# An antibody Fv against an archaeal AsnC/Lrp domain

The site on this archaeal protein, which contains the ligand-binding domain of an AsnC/Lrp transcription regulator, poses a problem of mixed chemistry. Acidic, basic, neutral polar and hydrophobic side chains share a surface made mostly of helices and loops. A binder has to fit that surface while compensating the polar groups for the water it displaces.

Target sequence: MVRGHILITTAPGEMRDIRERIESLSNIKSVEMVTGPYDLIAQAEAEDLSTLTSTVLDNIRHITGVLDTTTCVVIE

Starting Fv: VH: QVQLVQSGAEVKKPGASVKVSCKASGYTFTKYAINWVRQAPRQGLEWMGMILPGSGYTRYAQKFKDRVTMTRDTSTSTVYMELSSLRSEDTAVYYCARAARYGYYDYIAYWGQGTLVTVSS VL: DIVMTQTPLSLSVTPGQPASISCRSSESLTLSDGNSALYWYLHKPGQPPQLLIYLASNRASGVPDRFSGSGSGTDFTLKISRVEAEDVGVYYCMQSYDYPDTFGGGTKVEIK

The two are predicted to dock like this:
Amino acid sequence: MVRGHILITTAPGEMRDIRERIESLSNIKSVEMVTGPYDLIAQAEAEDLSTLTSTVLDNIRHITGVLDTTTCVVIE
Amino acid sequence: QVQLVQSGAEVKKPGASVKVSCKASGYTFTKYAINWVRQAPRQGLEWMGMILPGSGYTRYAQKFKDRVTMTRDTSTSTVYMELSSLRSEDTAVYYCARAARYGYYDYIAYWGQGTLVTVSS
Amino acid sequence: DIVMTQTPLSLSVTPGQPASISCRSSESLTLSDGNSALYWYLHKPGQPPQLLIYLASNRASGVPDRFSGSGSGTDFTLKISRVEAEDVGVYYCMQSYDYPDTFGGGTKVEIK
């Protein structure tokens, strides 16, 4: 079981639609709209690192309007 | 049913601009991206860019970045593509096309009838 | 940009015979769920392009089952099991793995 925080920037004005699309992903526990250099932070959980980094992250990156992602894997 | 109806054919001189309209119906206008694709005579299909009508966010192919502007009017469910500084090689049929979604992926699915733009001296 | 290469450039087919069109990409189109971001379109003169196949192998609504798509990675094939007169036109593959979307050069299918 691996946890991560996925830090996301979106096209201006698309934050809420993109939040809804990310929330529908099976490995996503929550998505928060935030201030600062990012627009959304997603809390993800996966069986292993490969699932987290290749499946979950690639699904988010392919959502139209997602500009950039940064993944912070929880270590302890 | 999804329907995209484009404005009529245009004849332009080099150096002018053209603005092609694309009126959408049969779906929630703000939910799906609209792409613009062109085809010059005896040439293949060429993607020009896209707009998300909800926000107005656009992405353009690098080739057109300095000359193309895509806009929308949500009150009339209409997108526009304007191409400036026209050259003879811009003579083409211009299509608007709506994305469809499969899971998290968008892809071009529903096409307008096309608009012929002729650039001649 | 991802380069899409189609072969052949043209086909002349006897009605009722099969046709096969190859599409090769300069980069893998494999998405994280195993699907390929590859699409096939048919462009008949005087009509807009129409979607035939999405995600390499899925027929779009209303497309006859004589059309099938296959392949993965960088190599893809569109097959028509029995070519009919209405199938005449230019076939294009397109990738939507990365911006910009790019099309193959097209394959013209004609009836002999």

All structures and binding effects here are computed predictions, not measurements. Binder residues carry the prefix VH or VL and are numbered sequentially along each chain, without an antibody numbering scheme; all other residues belong to the target. Each step makes one replacement in the baseline, the best design so far.

## The heavy-chain loops

Step 1 evaluates VH Y57N in CDR-H2. The starting Fv has no reliable placement on the target, so the tyrosine has no assignable partners. This binder is predicted to bind more weakly than the baseline. Its placement is also uncertain, and contacts cannot explain the cost of trading a ring for a small amide.

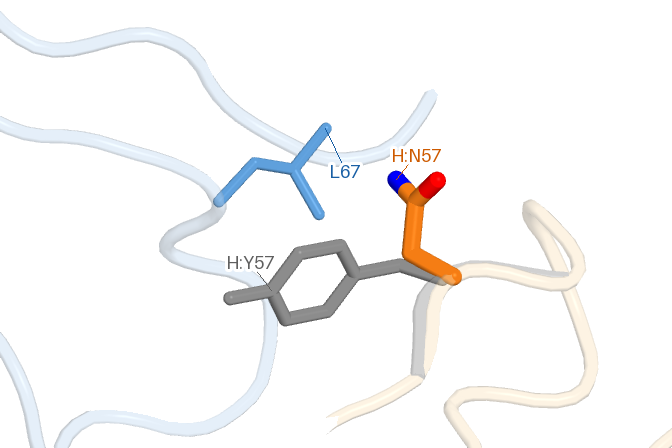
VH Y57N near target L67, with the old binder laid onto the new pose; close-ups show the old side chain in gray, the new in orange and target residues in blue. In every panel, a dashed line is a polar contact in that particular model; the text follows the consensus of the predictions, so the two can differ.

Step 2 makes VH R101Y in CDR-H3, where the arginine's partners are likewise undefined. When this replacement is modeled, the complex is destabilized. A positive charge is gone, but with neither version settling on the target, the loss cannot be tied to a particular interaction.

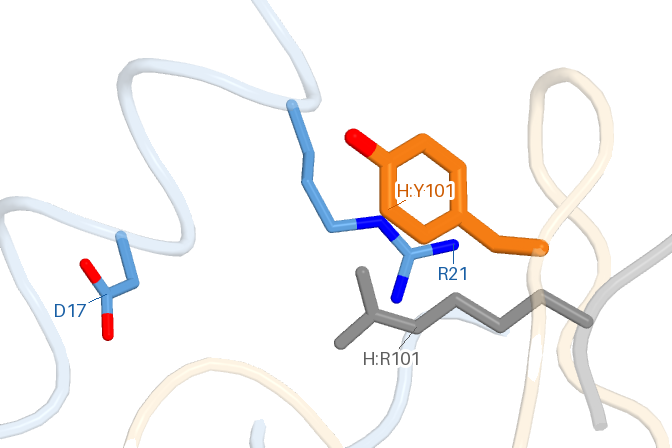
VH R101Y with target D17 and R21.

Step 3, VH D106E, lengthens a CDR-H3 acid whose contacts are also unresolved. The computed call is weakened binding relative to the baseline. The glutamate variant has no dependable pose either. Since the charge is preserved, reach or flexibility may be responsible.

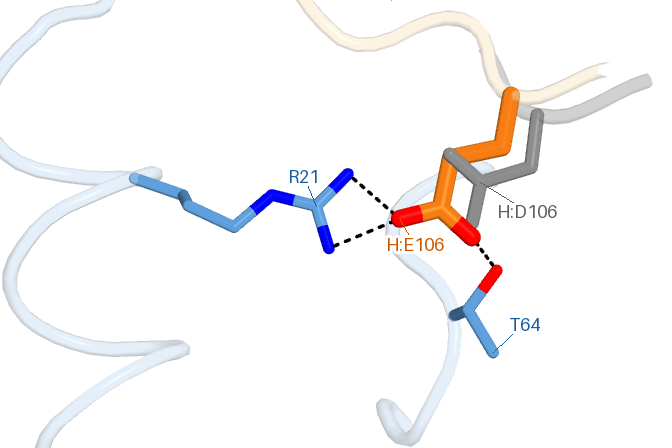
VH D106E with target R21 and T64.

## CDR-L1

Step 4 makes VL A37L, at an alanine with no assignable contacts. Carrying this replacement, the Fv is predicted to be a far stronger binder than the baseline. It now takes a defined position, with the leucine against target H62. The larger hydrophobic side chain probably fills space beside the imidazole that a methyl group cannot reach. VL A37L is carried forward in the new baseline.

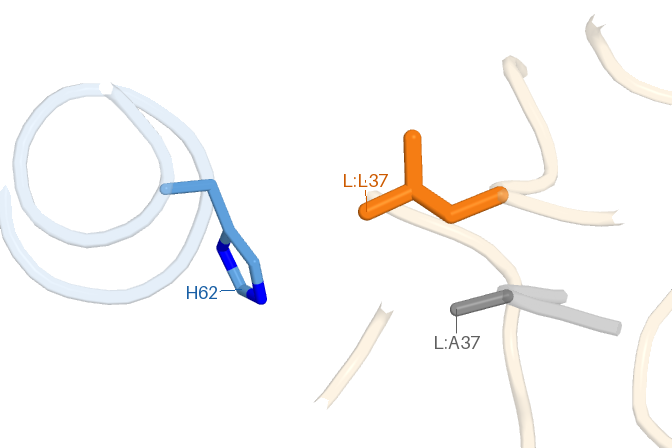
VL A37L with target H62.

## CDR-H2 and the target loop before E14

Step 5 makes VH Y57H, at a tyrosine that now rests against target A11 and L67. The binder with histidine is expected to bind less avidly than the baseline. Both contacts remain, so the partners alone do not explain the result. A smaller, more polar ring may cover this nonpolar patch less well.

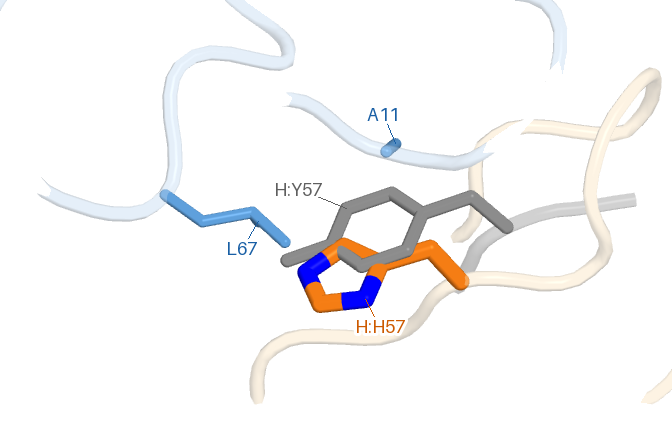
VH Y57H with target A11 and L67.

Step 6 looks at VH Y57V, taking the same ring away from target A11 and L67. The replacement impairs predicted binding. Valine reaches only A11. Nearby, VH S55 gains contact with P12 but loses its hydrogen bond and packing with E14, and VH L52 also leaves E14. The short side chain seems to let the loop shift.

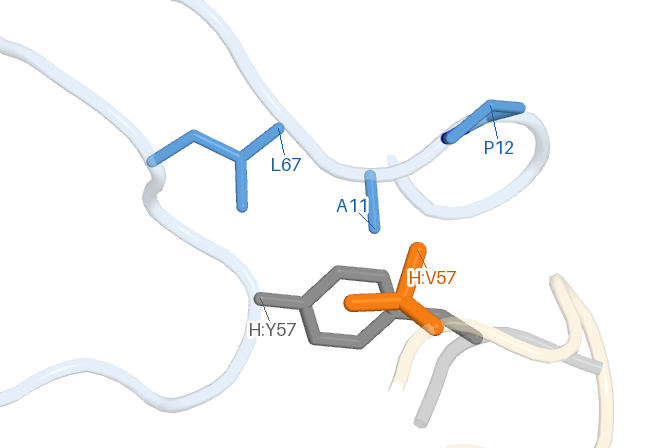
VH Y57V with target A11, P12 and L67.

Step 7 evaluates VH S55N, at a serine that lies against target E14 and hydrogen-bonds to it. This binder is predicted to bind more weakly than the baseline. Asparagine keeps those interactions, touches P12 and bonds to its backbone. The added contacts do not account for the decline; burying a larger polar group may cost more than they return.

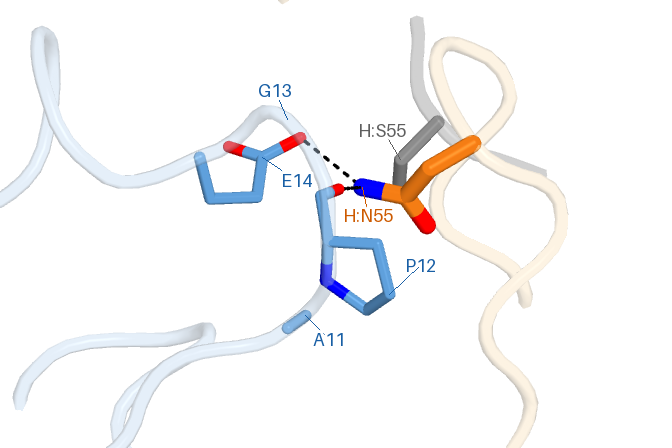
VH S55N with target A11, P12, G13 and E14.

## CDR-L3 and CDR-H3

Step 8 makes VL Y99R, where the tyrosine only grazes target T64. With arginine modeled there, the complex is destabilized. The new side chain is just as marginal against T64, so contacts offer little explanation. One possibility is that its charge sits near the interface without a partner.

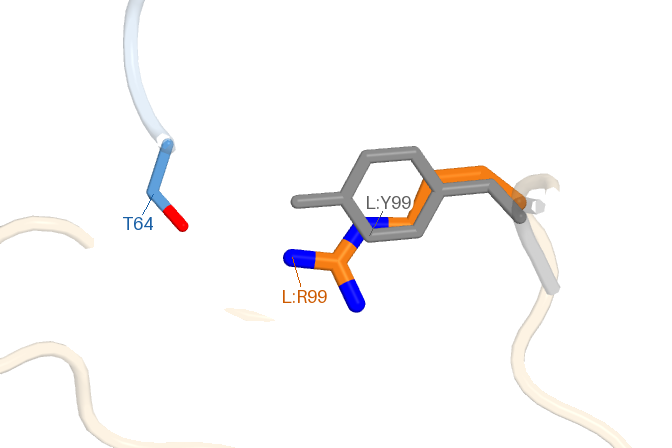
VL Y99R with target T64.

Step 9 makes VH Y104R. The tyrosine nestles against target L25, N59 and I63 and hydrogen-bonds to N59, while its backbone bonds to R21. Computed binding is weakened relative to the baseline. Arginine retains the packing partners and the backbone bond but loses the bond to N59. That loss, along with a charge placed beside hydrophobic residues, is the likely cost.

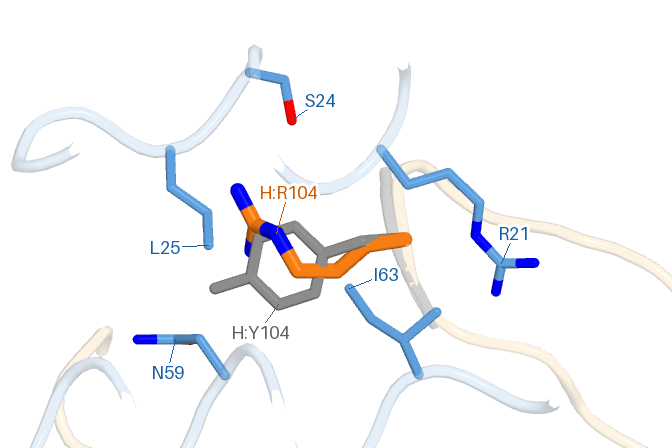
VH Y104R with target R21, S24, L25, N59 and I63.

Step 10 makes VH R101W. The arginine forms a salt bridge with target D17 and lies against R21, despite their like charges. Carrying tryptophan, the Fv is predicted to be a weaker binder than the baseline. The indole touches R21, but the bridge disappears, and VL L31 and VL Y97 lose their packing against H62. Pairing with D17 appears to outweigh any repulsion from R21.

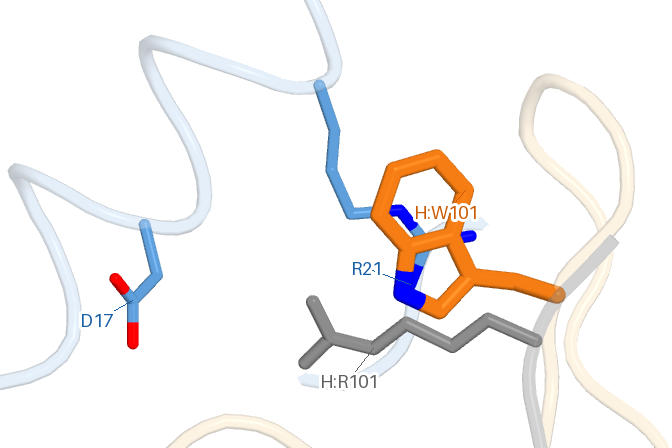
VH R101W with target D17 and R21.

## The target helix around N59

Step 11 makes VL L31H, at a leucine touching target D58 and H62. The binder with histidine is expected to bind less avidly than the baseline. The ring contacts D58, N59 and H62, with hydrogen bonds to N59, H62 and the backbone of D58. These gains leave the result unexplained, though the new bonds may not repay those given up with water.

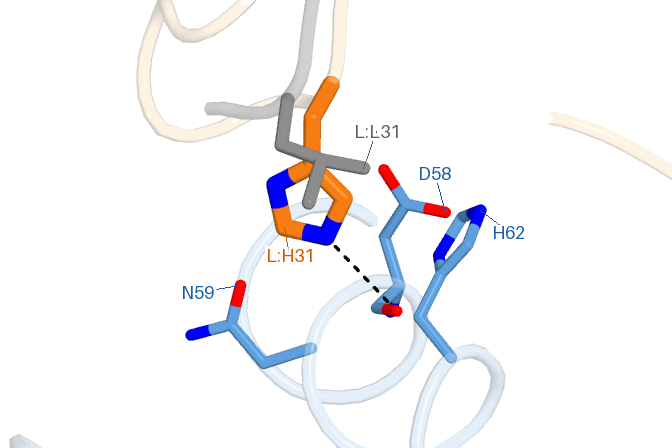
VL L31H with target D58, N59 and H62.

Step 12 looks at VH Y104K, replacing the ring that meets target L25, N59 and I63 and bonds to N59. The change impairs predicted binding. Like arginine, lysine keeps those neighbors and the backbone bond to R21 but makes no hydrogen bond to N59. Both results suggest that a flexible cation is a poor substitute for a neutral ring with a hydroxyl.

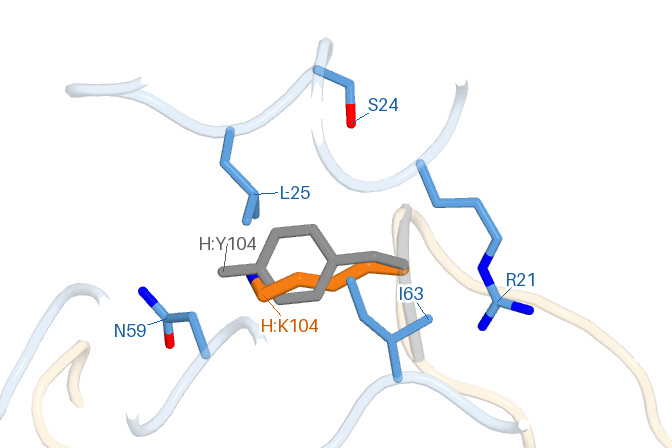
VH Y104K with target R21, S24, L25, N59 and I63.

## The target's acidic side chains

Step 13 evaluates VH S55D, at the serine that touches and hydrogen-bonds to target E14. This binder is predicted to bind far more weakly than the baseline. It can no longer be placed reliably, so its contacts are unknown. Aspartate probably repels E14, and it cannot ordinarily donate the hydrogen bond that serine and asparagine both supply.

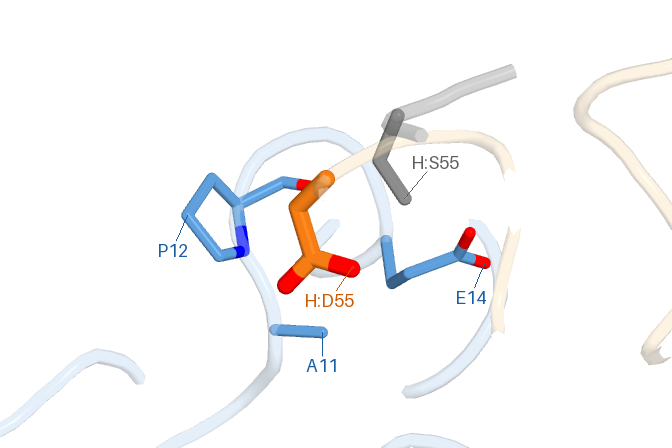
VH S55D with target A11, P12 and E14.

Step 14 makes VL S32D. The serine sits against target D58 and bonds to it through both side chain and backbone. When aspartate is modeled, the complex is destabilized. The backbone bond survives, and the new side chain touches and bonds to S54, but its charge lies close to D58. Exchanging a hydrogen bond to that acid for repulsion probably outweighs the gain.

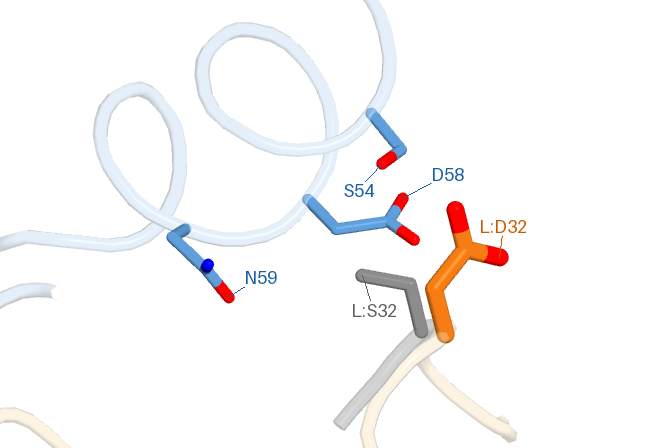
VL S32D with target S54, D58 and N59.

Step 15, VH R101T, removes the arginine that pairs with target D17 and leans on R21. The computed call is greatly weakened binding relative to the baseline. No dependable pose remains. Threonine cannot form the salt bridge and may be too short for the R21 packing that tryptophan preserves, which would fit its larger penalty.

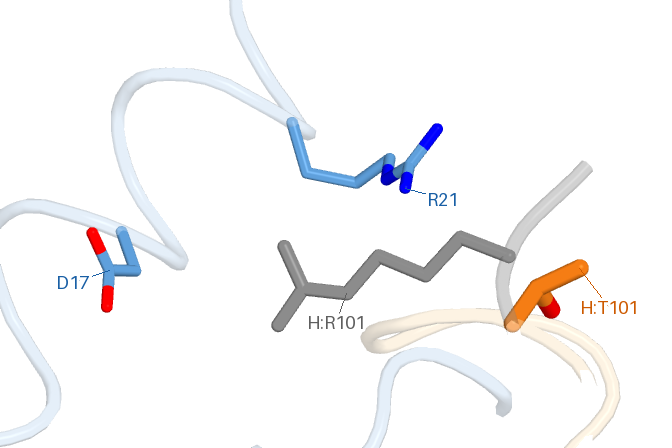
VH R101T with target D17 and R21.

## Around target H62 and T64

Step 16 makes VH Y105L, at a CDR-H3 tyrosine that only brushes target R21 and N59. Carrying leucine, the Fv is predicted to be a far stronger binder than the baseline. The new side chain settles against H62, which VL L37 also contacts. A compact, branched group apparently fits there better than the long, flat ring. VH Y105L joins VL A37L in the baseline.

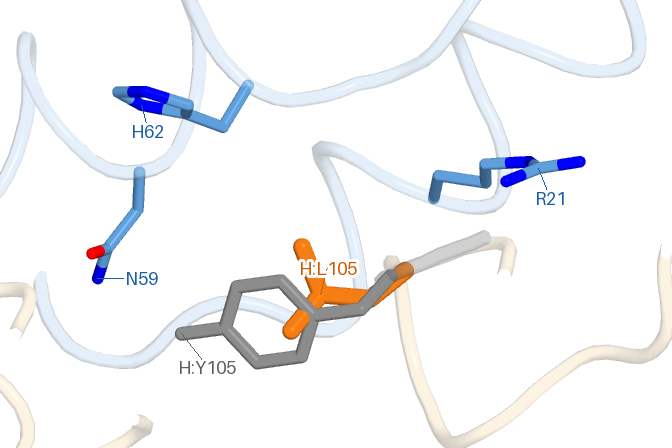
VH Y105L with target R21, N59 and H62.

Step 17 makes VH L52N, at a CDR-H2 leucine lying against target E14 and T64. The binder with asparagine is expected to bind far less avidly than the baseline. Its position on the target becomes uncertain, leaving no contacts to compare. The side chains are broadly similar in shape, which points to lost hydrophobic character as the likely cause.

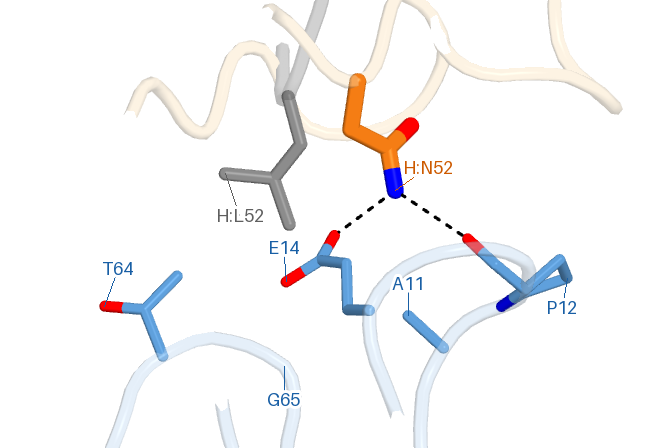
VH L52N with target A11, P12, E14, T64 and G65.

Step 18 looks at VL Y99S, shortening the tyrosine that skims target T64. Predicted binding hardly moves, and the baseline keeps its tyrosine. Serine makes no lasting contact with the target. The ring therefore seems to contribute little, and the earlier penalty probably comes from introducing arginine itself.

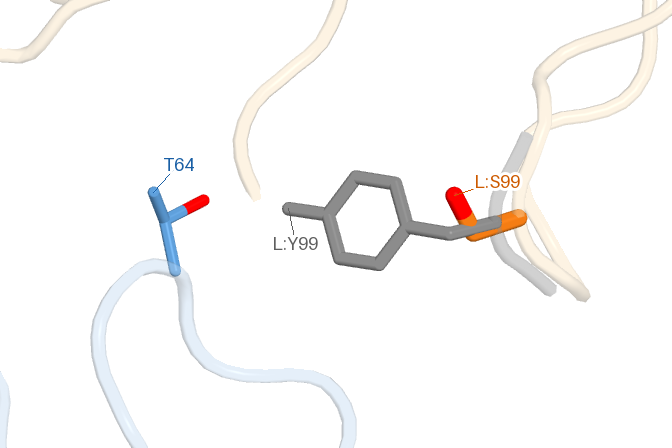
VL Y99S with target T64.

## The interface as a whole

The best design in this ranked series carries VL A37L/VH Y105L. It is predicted to bind far more strongly than the starting Fv, with moderate confidence in the modeled interface.

Final Fv: VH: QVQLVQSGAEVKKPGASVKVSCKASGYTFTKYAINWVRQAPRQGLEWMGMILPGSGYTRYAQKFKDRVTMTRDTSTSTVYMELSSLRSEDTAVYYCARAARYGYLDYIAYWGQGTLVTVSS VL: DIVMTQTPLSLSVTPGQPASISCRSSESLTLSDGNSLLYWYLHKPGQPPQLLIYLASNRASGVPDRFSGSGSGTDFTLKISRVEAEDVGVYYCMQSYDYPDTFGGGTKVEIK

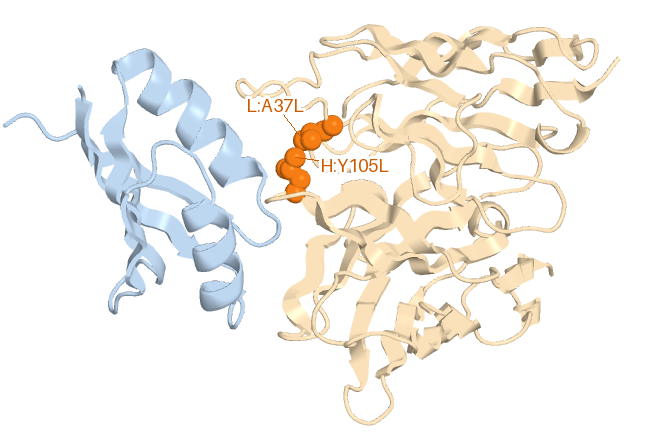
The whole final complex, with the target in pale blue, the binder in pale orange and the side chains changed by VL A37L/VH Y105L as orange spheres.

The predictions favor nonpolar packing around target H62. Leucines at VL 37 and VH 105 each bring a large computed gain. VL L31 and VL Y97 complete the group, the latter adding a hydrogen bond from its backbone, although no replacement tests it.

In CDR-H3, the models prefer arginine at VH 101 to pair with D17, and tyrosine at VH 104 to cover L25 and I63 while bonding to N59. VH D106 forms a salt bridge with R21 and bonds to T64 in the final model, but is compared with glutamate only in the poorly placed starting Fv. In CDR-H2, they favor hydrophobic VH L52 against E14 and T64, the small hydrogen-bond donor VH S55 beside G13 and E14, and the broad ring of VH Y57 over A11 and L67. VL S32, which touches T55 in the final model, is preferred to aspartate, while peripheral VL 99 accepts tyrosine or serine about equally.

The predictions argue against acids beside target E14 or D58, cations at VH 104 or VL 99, loss of the bridge to D17, and polar substitutes for VH L52 or VL L31. Extra hydrogen bonds are no guarantee either: VH S55N and VL L31H both add them, and both lower predicted binding.